Nanobody variants against a bacterial DUF5675 domain-containing protein

The surface this nanobody covers on its target, a bacterial DUF5675 domain-containing protein, is mostly loop. It mixes charged and polar side chains with a few hydrophobic ones. All structures here are computed rather than measured, as is every verdict on whether a mutation helps, harms or leaves binding alone.

Target sequence: MMKAVLIRGKSDTKQTLGSLELKDATGTTVFTCKTLELDWENNKTQKSCIPTGNYKVTARKSPKYGSHFLVNDVPHRDTILIHQGNYHTEILGCILVGASHTDINKDGFKDVTSSKATLKKLLTIAPKGFELTIK

Starting nanobody: EVQLVESGGGVVQPGGSLRLSCAASGFTISSYLTAWYRQAAGIERELIASINRNGIPYYVDSVKGRFTISRDNSENTMYLQMNSLRAEDTGLYYCARLSLDRDLYDYWGQGTLVTVSS

Computed backbone of the complex, before any changes:
Amino acid sequence: MMKAVLIRGKSDTKQTLGSLELKDATGTTVFTCKTLELDWENNKTQKSCIPTGNYKVTARKSPKYGSHFLVNDVPHRDTILIHQGNYHTEILGCILVGASHTDINKDGFKDVTSSKATLKKLLTIAPKGFELTIK
Amino acid sequence: EVQLVESGGGVVQPGGSLRLSCAASGFTISSYLTAWYRQAAGIERELIASINRNGIPYYVDSVKGRFTISRDNSENTMYLQMNSLRAEDTGLYYCARLSLDRDLYDYWGQGTLVTVSS
Repeated sequence: MMKAVLIRGKSDTKQTLGSLELKDATGTTVFTCKTLELDWENNKTQKSCIPTGNYKVTARKSPKYGSHFLVNDVPHRDTILIHQGNYHTEILGCILVGASHTDINKDGFKDVTSSKATLKKLLTIAPKGFELTIK
Repeated sequence: EVQLVESGGGVVQPGGSLRLSCAASGFTISSYLTAWYRQAAGIERELIASINRNGIPYYVDSVKGRFTISRDNSENTMYLQMNSLRAEDTGLYYCARLSLDRDLYDYWGQGTLVTVSS
């Protein structure tokens, strides 16, 4: 089973910037990227990023997002996805992935770049999903 | 058409019990996280309890030990058993379904009123 660690960094009243490192079964780093989540608001549905901890992440597909990942068994949450998107305004508790943190839309909040390509790479490397530790 | 219809509300004295029902149509209730919310006068809706797709319940602290959420998949219905009711439990109780596409509730019932008074 592949294992990823998401390390949360800078947070404000809107968003949390982070980094993700994925290792294969031998412990070799096979992928890294940047992440964007909402700020912590006590795990409130539609308002908050999800709690720190350990999660099973599986591949999923839906009409809205195409191929993506589902973060399973979040306490009292569901439909917490790792999906494409650039801005905190596009999520209600999901995790966005990208190549870098850059203020794309000049609103004073850093975003994630190349989110679609980054997600595609992650899906290719871990097509069955991975274990995720959020710190 | 997706619908949620609450029933079982009423007037009850403190310490009493009520059982609320949320009948689902247009979807299979066990395929979604579903929840009970309460709205007291002048306050936004607040989560009371939820049950996830695997049947695992969650309760906010103020109702733990007093309320029990459950569902009957053959009846496509979710329940809230409310025991040891208190005046602060008074409010309009809604059931809701969490979307499979987004982390948000996409359908709500009309609500059933619970009044706890002497």

Numbering runs sequentially along each chain, not by an antibody scheme, and residues belong to the binder unless marked as the target's. Initially, Leu33 in CDR1, the first binding loop, lies against target His76, Arg77 and Asp78. Arg53 in CDR2 forms a salt bridge with target Asp78, and CDR3 supplies most other contacts. Each variant is made from the running best, beginning with this design.

1. Problem: What happens when Leu100 in CDR3 is mutated to Asp? Solution: Predicted binding is greatly reduced. The Leu100 backbone hydrogen-bonds to target Arg60, whereas the variant has no reliable placement on the target. Aspartate has the same backbone, so that bond alone does not explain the loss; the added charge may unsettle the loop.

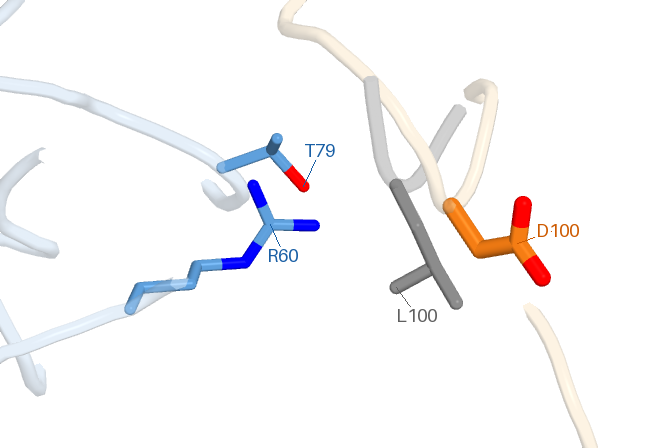
Leu100 to Asp, with the old side chain gray, the new one orange, and target Arg60 and Thr79 blue. These views use one predicted model apiece and draw its polar contacts as dashes; the text goes by what most predictions agree on, which may be fewer bonds.

2. Problem: How does Asp103 to Thr, in CDR3, fare? Solution: The variant is a far poorer predicted binder. Asp103 makes a salt bridge with target Arg77 and rests against target Ile80. With neutral threonine no dependable complex emerges, plausibly because the charge pairing is gone.

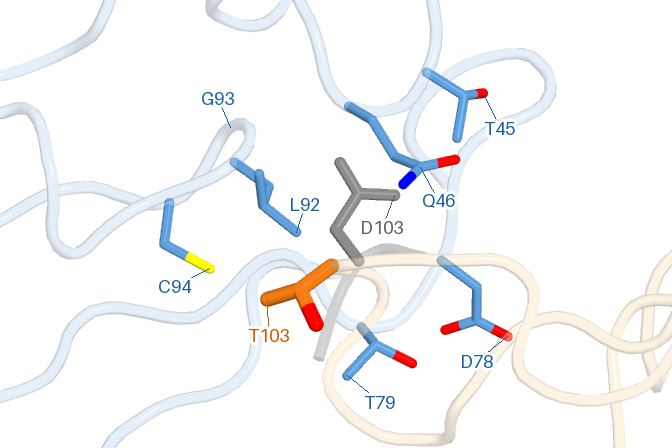
Asp103 to Thr, laid onto the earlier pose, near target Thr45, Gln46, Asp78 and Thr79.

3. Problem: What follows from Asn54 to Arg in CDR2? Solution: Predicted affinity increases, and this variant becomes the running best. Asparagine only grazes target Asp73, while arginine forms a salt bridge with it. Greater reach and a complementary charge probably account for the gain.

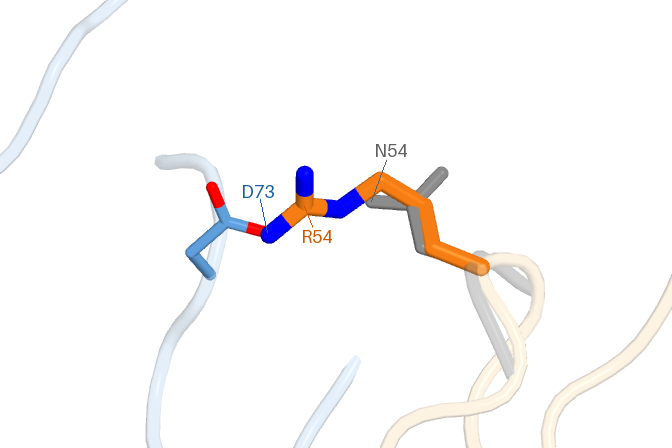
Asn54 to Arg beside target Asp73.

4. Problem: What does Tyr58 to Ile do in CDR2? Solution: Predicted binding is reduced, so tyrosine stays. Both side chains lie against target His76. Ser50 and Asn52 gain hydrogen bonds to target His76 and Asp73 respectively, while Leu104 leaves target Leu92. These mixed changes do not clearly explain the decline.

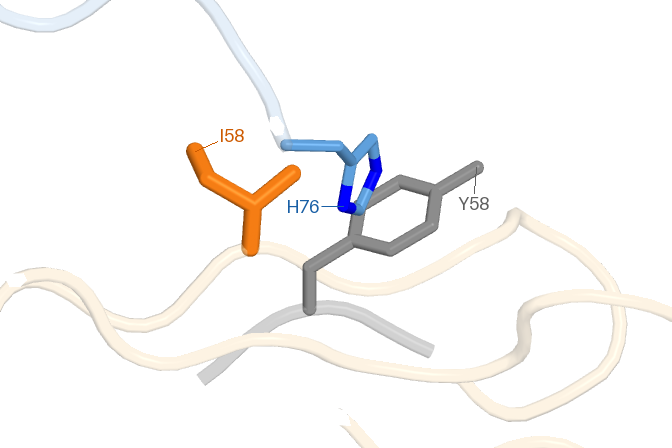
Tyr58 to Ile beside target His76.

5. Problem: How does Asp103 to Ser compare with the running best? Solution: Predicted affinity decreases sharply. Serine can hydrogen-bond but cannot replace the salt bridge to target Arg77, and the binder's position becomes uncertain. Since serine is unbranched, threonine's branching is unlikely to be the whole reason for the earlier loss.

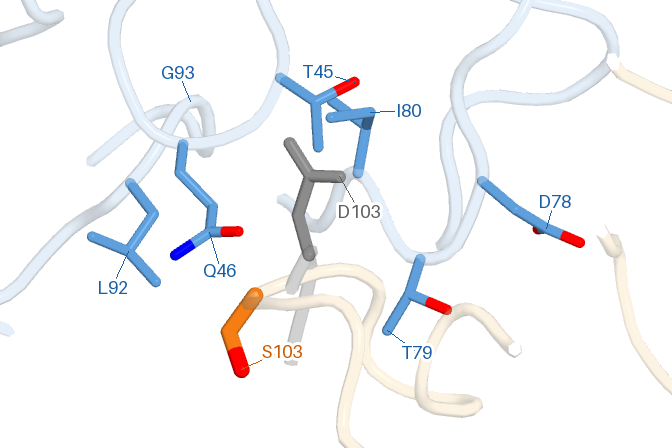
Asp103 to Ser, laid onto the earlier pose, near target Asp78, Thr79 and Ile80.

6. Problem: What is the effect of Leu98 to Tyr in CDR3? Solution: Predicted binding is much reduced. Leucine sits against target Asp78, but the tyrosine variant finds no convincing fit. The larger, rigid ring may crowd this target loop.

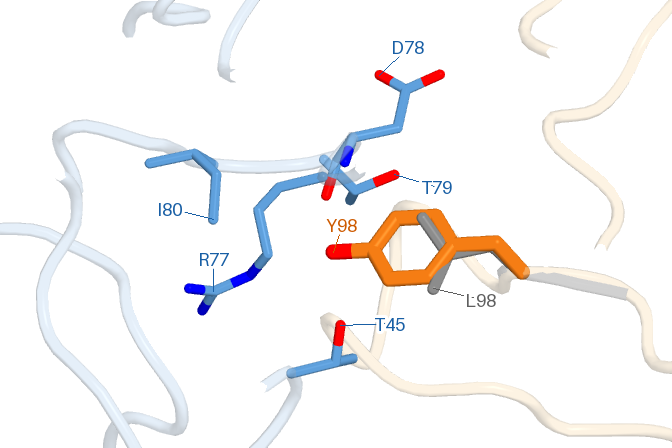
Leu98 to Tyr, laid onto the earlier pose, near target Thr45, Arg77 and Asp78.

7. Problem: What comes of Arg54 to Leu in CDR2? Solution: This is a much poorer predicted binder. The salt bridge to target Asp73 disappears, and no trustworthy pose remains. Asparagine also lacked that bridge, so a hydrophobic group beside the carboxylate may carry an additional cost.

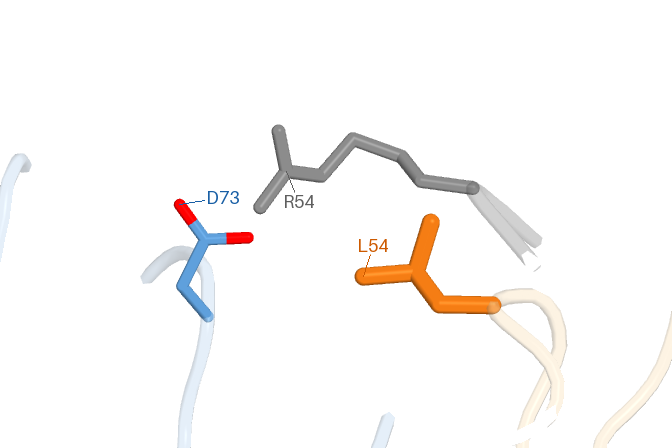
Arg54 to Leu beside target Asp73.

8. Problem: How does the design respond to Leu104 to His in CDR3? Solution: Predicted affinity decreases greatly. Leucine nestles against target Gln46 and Leu92, whereas the variant cannot be placed with confidence. Histidine's flat, polar ring may fit that space badly.

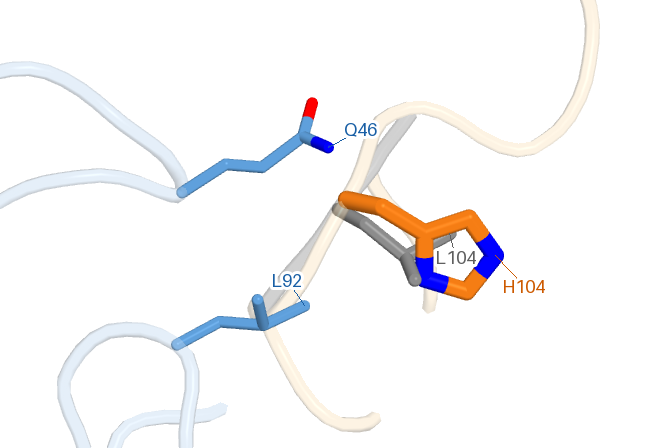
Leu104 to His, laid onto the earlier pose, near target Gln46 and Leu92.

9. Problem: What is the effect of Leu98 to Lys? Solution: Predicted binding is greatly improved, giving a new running best. Where leucine touched target Asp78, lysine lies along target Thr45 and hydrogen-bonds to it and to the target His76 backbone. Asp103 also gains packing and a hydrogen bond to the target Asp78 backbone. A slender chain with a polar tip apparently suits this site, outweighing the nearby positive charge of target Arg77 and the loss of backbone hydrogen bonds from Ser99 and Leu100.

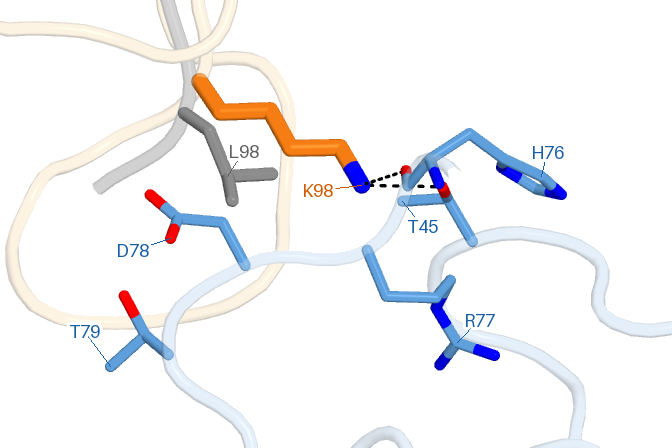
Leu98 to Lys among target Thr45, His76, Arg77 and Asp78.

10. Problem: What does Tyr105 to Ser do in CDR3? Solution: Predicted affinity decreases steeply. Tyrosine leans on target Thr45, while serine makes no lasting contact. The binder shifts, gaining CDR2 contacts but losing the bond from Lys98 to the target His76 backbone. The ring may help keep CDR3 seated.

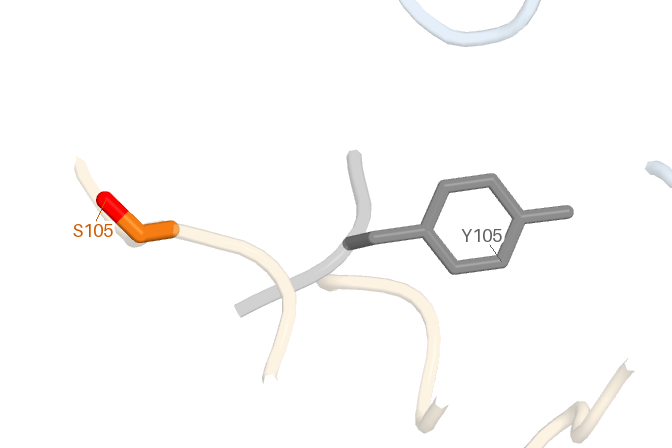
Tyr105 to Ser, with the old binder laid onto the new pose.

11. Problem: How does Leu104 to Glu fare? Solution: Predicted binding is essentially unchanged, and leucine is kept. Glutamate gives up target Leu92 but still lies against target Gln46 and adds a hydrogen bond to it. That bond and gains elsewhere, including contacts from Asn52 and Ile56 to target Asp73, may offset the lost packing.

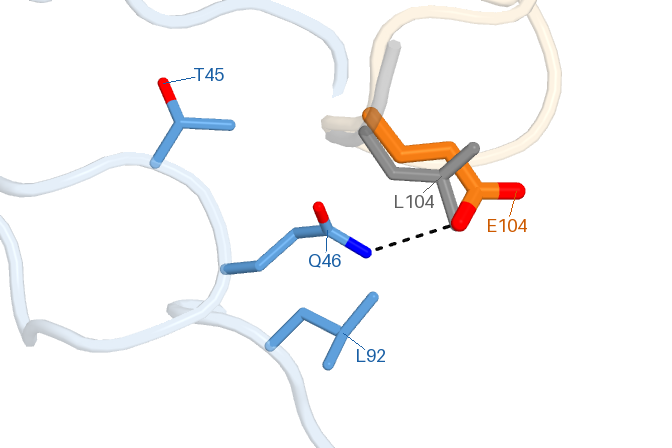
Leu104 to Glu near target Thr45, Gln46 and Leu92.

12. Problem: What follows from Tyr58 to Asn? Solution: The variant is a better predicted binder and becomes the running best. Asparagine retains tyrosine's contacts with target Pro75 and His76. Ser50 gains a hydrogen bond to target His76, and Asn52 and Ile56 engage target Asp73, although Leu104 leaves target Leu92. A small polar residue may let CDR2 settle more comfortably. Isoleucine brought similar hydrogen bonds to an earlier design yet did worse, so those bonds alone are no explanation.

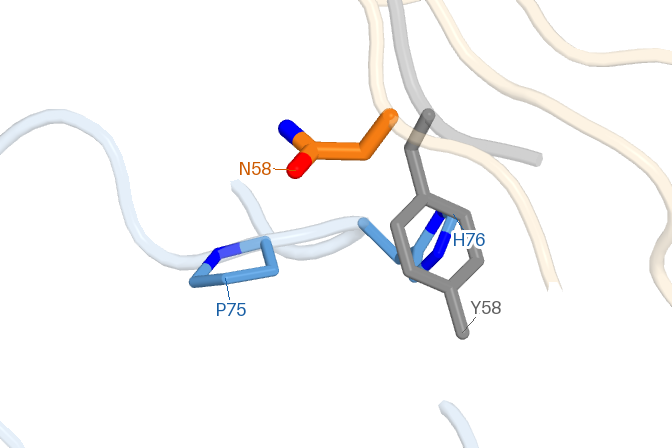
Tyr58 to Asn beside target Pro75 and His76.

13. Problem: What happens with Asp103 to His? Solution: Predicted binding is severely reduced. Aspartate now pairs with target Arg77, bonds to the target Asp78 backbone and touches target Ile80. Histidine yields no credible pose, presumably because a bulkier side chain without negative charge cannot fill these roles.

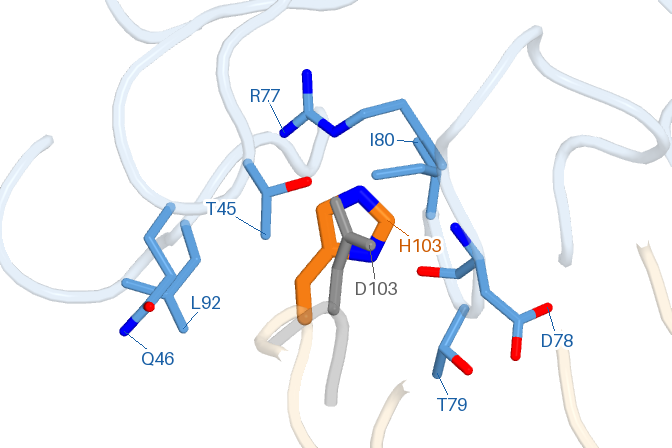
Asp103 to His, laid onto the earlier pose, near target Arg77, Asp78 and Ile80.

14. Problem: What comes of Asn52 to Lys in CDR2? Solution: Predicted affinity decreases markedly. Asparagine hydrogen-bonds to target Asp73; with lysine, the complex is poorly defined. Although lysine complements that aspartate's charge, it may be too long here or be repelled by target Arg77.

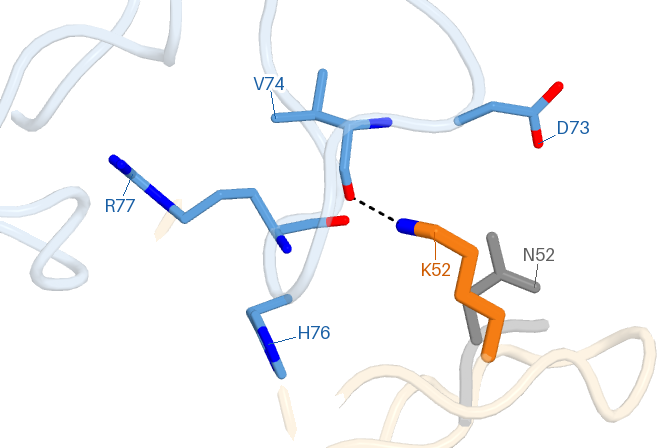
Asn52 to Lys near target Asp73, His76 and Arg77.

15. Problem: How does Ser50 to Ala, in CDR2, compare with the running best? Solution: It is a far poorer predicted binder. Serine hydrogen-bonds to target His76, which alanine scarcely reaches. The mutation removes only a hydroxyl, suggesting that this bond matters considerably.

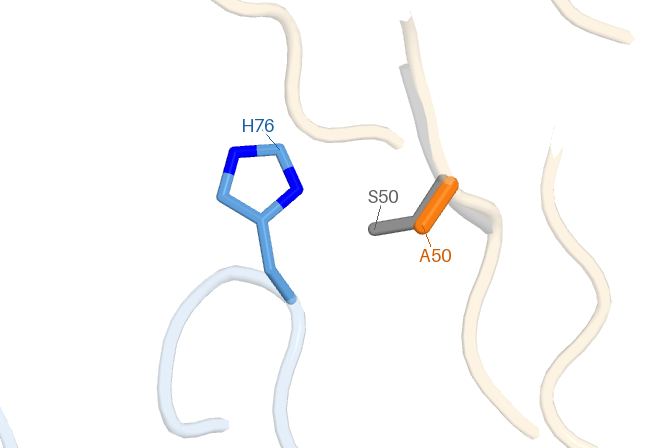
Ser50 to Ala beside target His76.

16. Problem: What does Asp103 to Asn do? Solution: Predicted binding is greatly reduced. The binder adopts a different pose, with residue 103 leaving target Arg77, Asp78 and Ile80 to hydrogen-bond with target Gly27, Thr28 and Thr29. Asparagine nearly matches aspartate in shape, so the negative charge is probably what every replacement here has been missing.

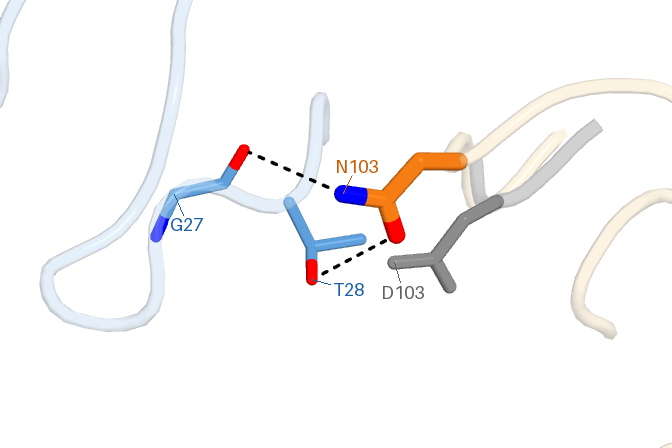
Asp103 to Asn, with the old binder laid onto the new pose, near target Gly27 and Thr28.

17. Problem: What is the effect of Asp101 to Glu in CDR3? Solution: Predicted affinity stays about the same, and aspartate remains. Either residue merely brushes target Thr79, so lengthening the side chain while keeping its charge probably disturbs little.

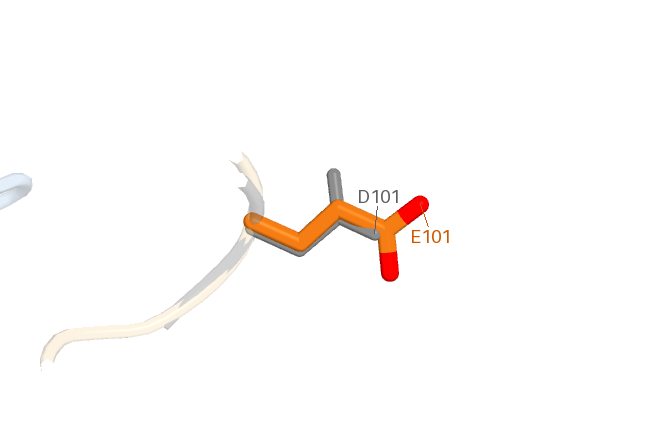
Asp101 to Glu in close-up.

18. Problem: How does the design respond to Leu104 to Ile? Solution: Predicted binding is practically unchanged, so the running best stands. Both isomers rest against target Gln46, and their similar size and hydrophobicity seem to make them interchangeable here.

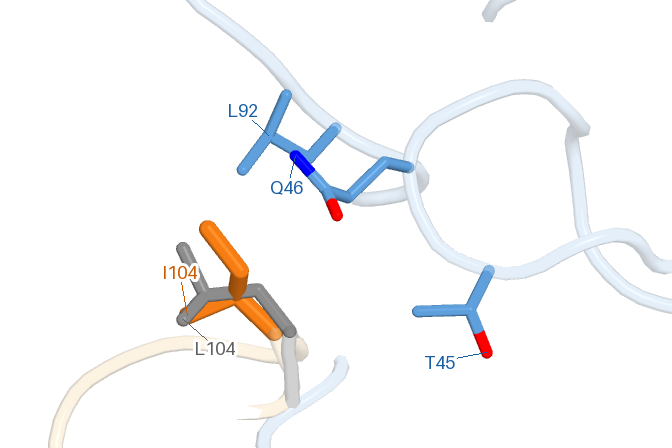
Leu104 to Ile near target Thr45, Gln46 and Leu92.

The best design overall is variant 12, which carries Asn54 to Arg, Leu98 to Lys and Tyr58 to Asn. It is a far better predicted binder than the start, and its interface is modelled with confidence.

Final nanobody: EVQLVESGGGVVQPGGSLRLSCAASGFTISSYLTAWYRQAAGIERELIASINRRGIPNYVDSVKGRFTISRDNSENTMYLQMNSLRAEDTGLYYCARKSLDRDLYDYWGQGTLVTVSS

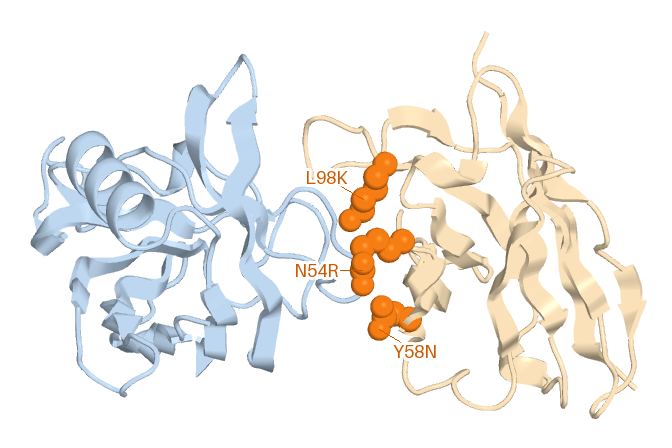
The final complex, with the target pale blue, the binder pale orange and the side chains that differ from the start as orange spheres.

The predictions favor a binder that holds the target loop from Asp73 to Thr79 with both CDR2 and CDR3. In CDR3, they favor negatively charged Asp103 opposite target Arg77, flexible Lys98 bonding to target Thr45 and the target His76 backbone, and the Tyr105 ring against target Thr45. In CDR2, they favor Arg54 and Asn52 at target Asp73, the Ser50 hydroxyl at target His76, and small, polar Asn58 beside target Pro75. Leu33 and Arg53 also contact this loop, though neither is varied.

Predicted binding tolerates Asp or Glu at binder position 101, and Leu, Ile or Glu at 104. The predictions argue against removing the charge at 103, placing rings at 98 or 104, trimming Ser50 or Tyr105, putting aliphatic side chains at 54 or 58, and introducing Asp at 100 or Lys at 52.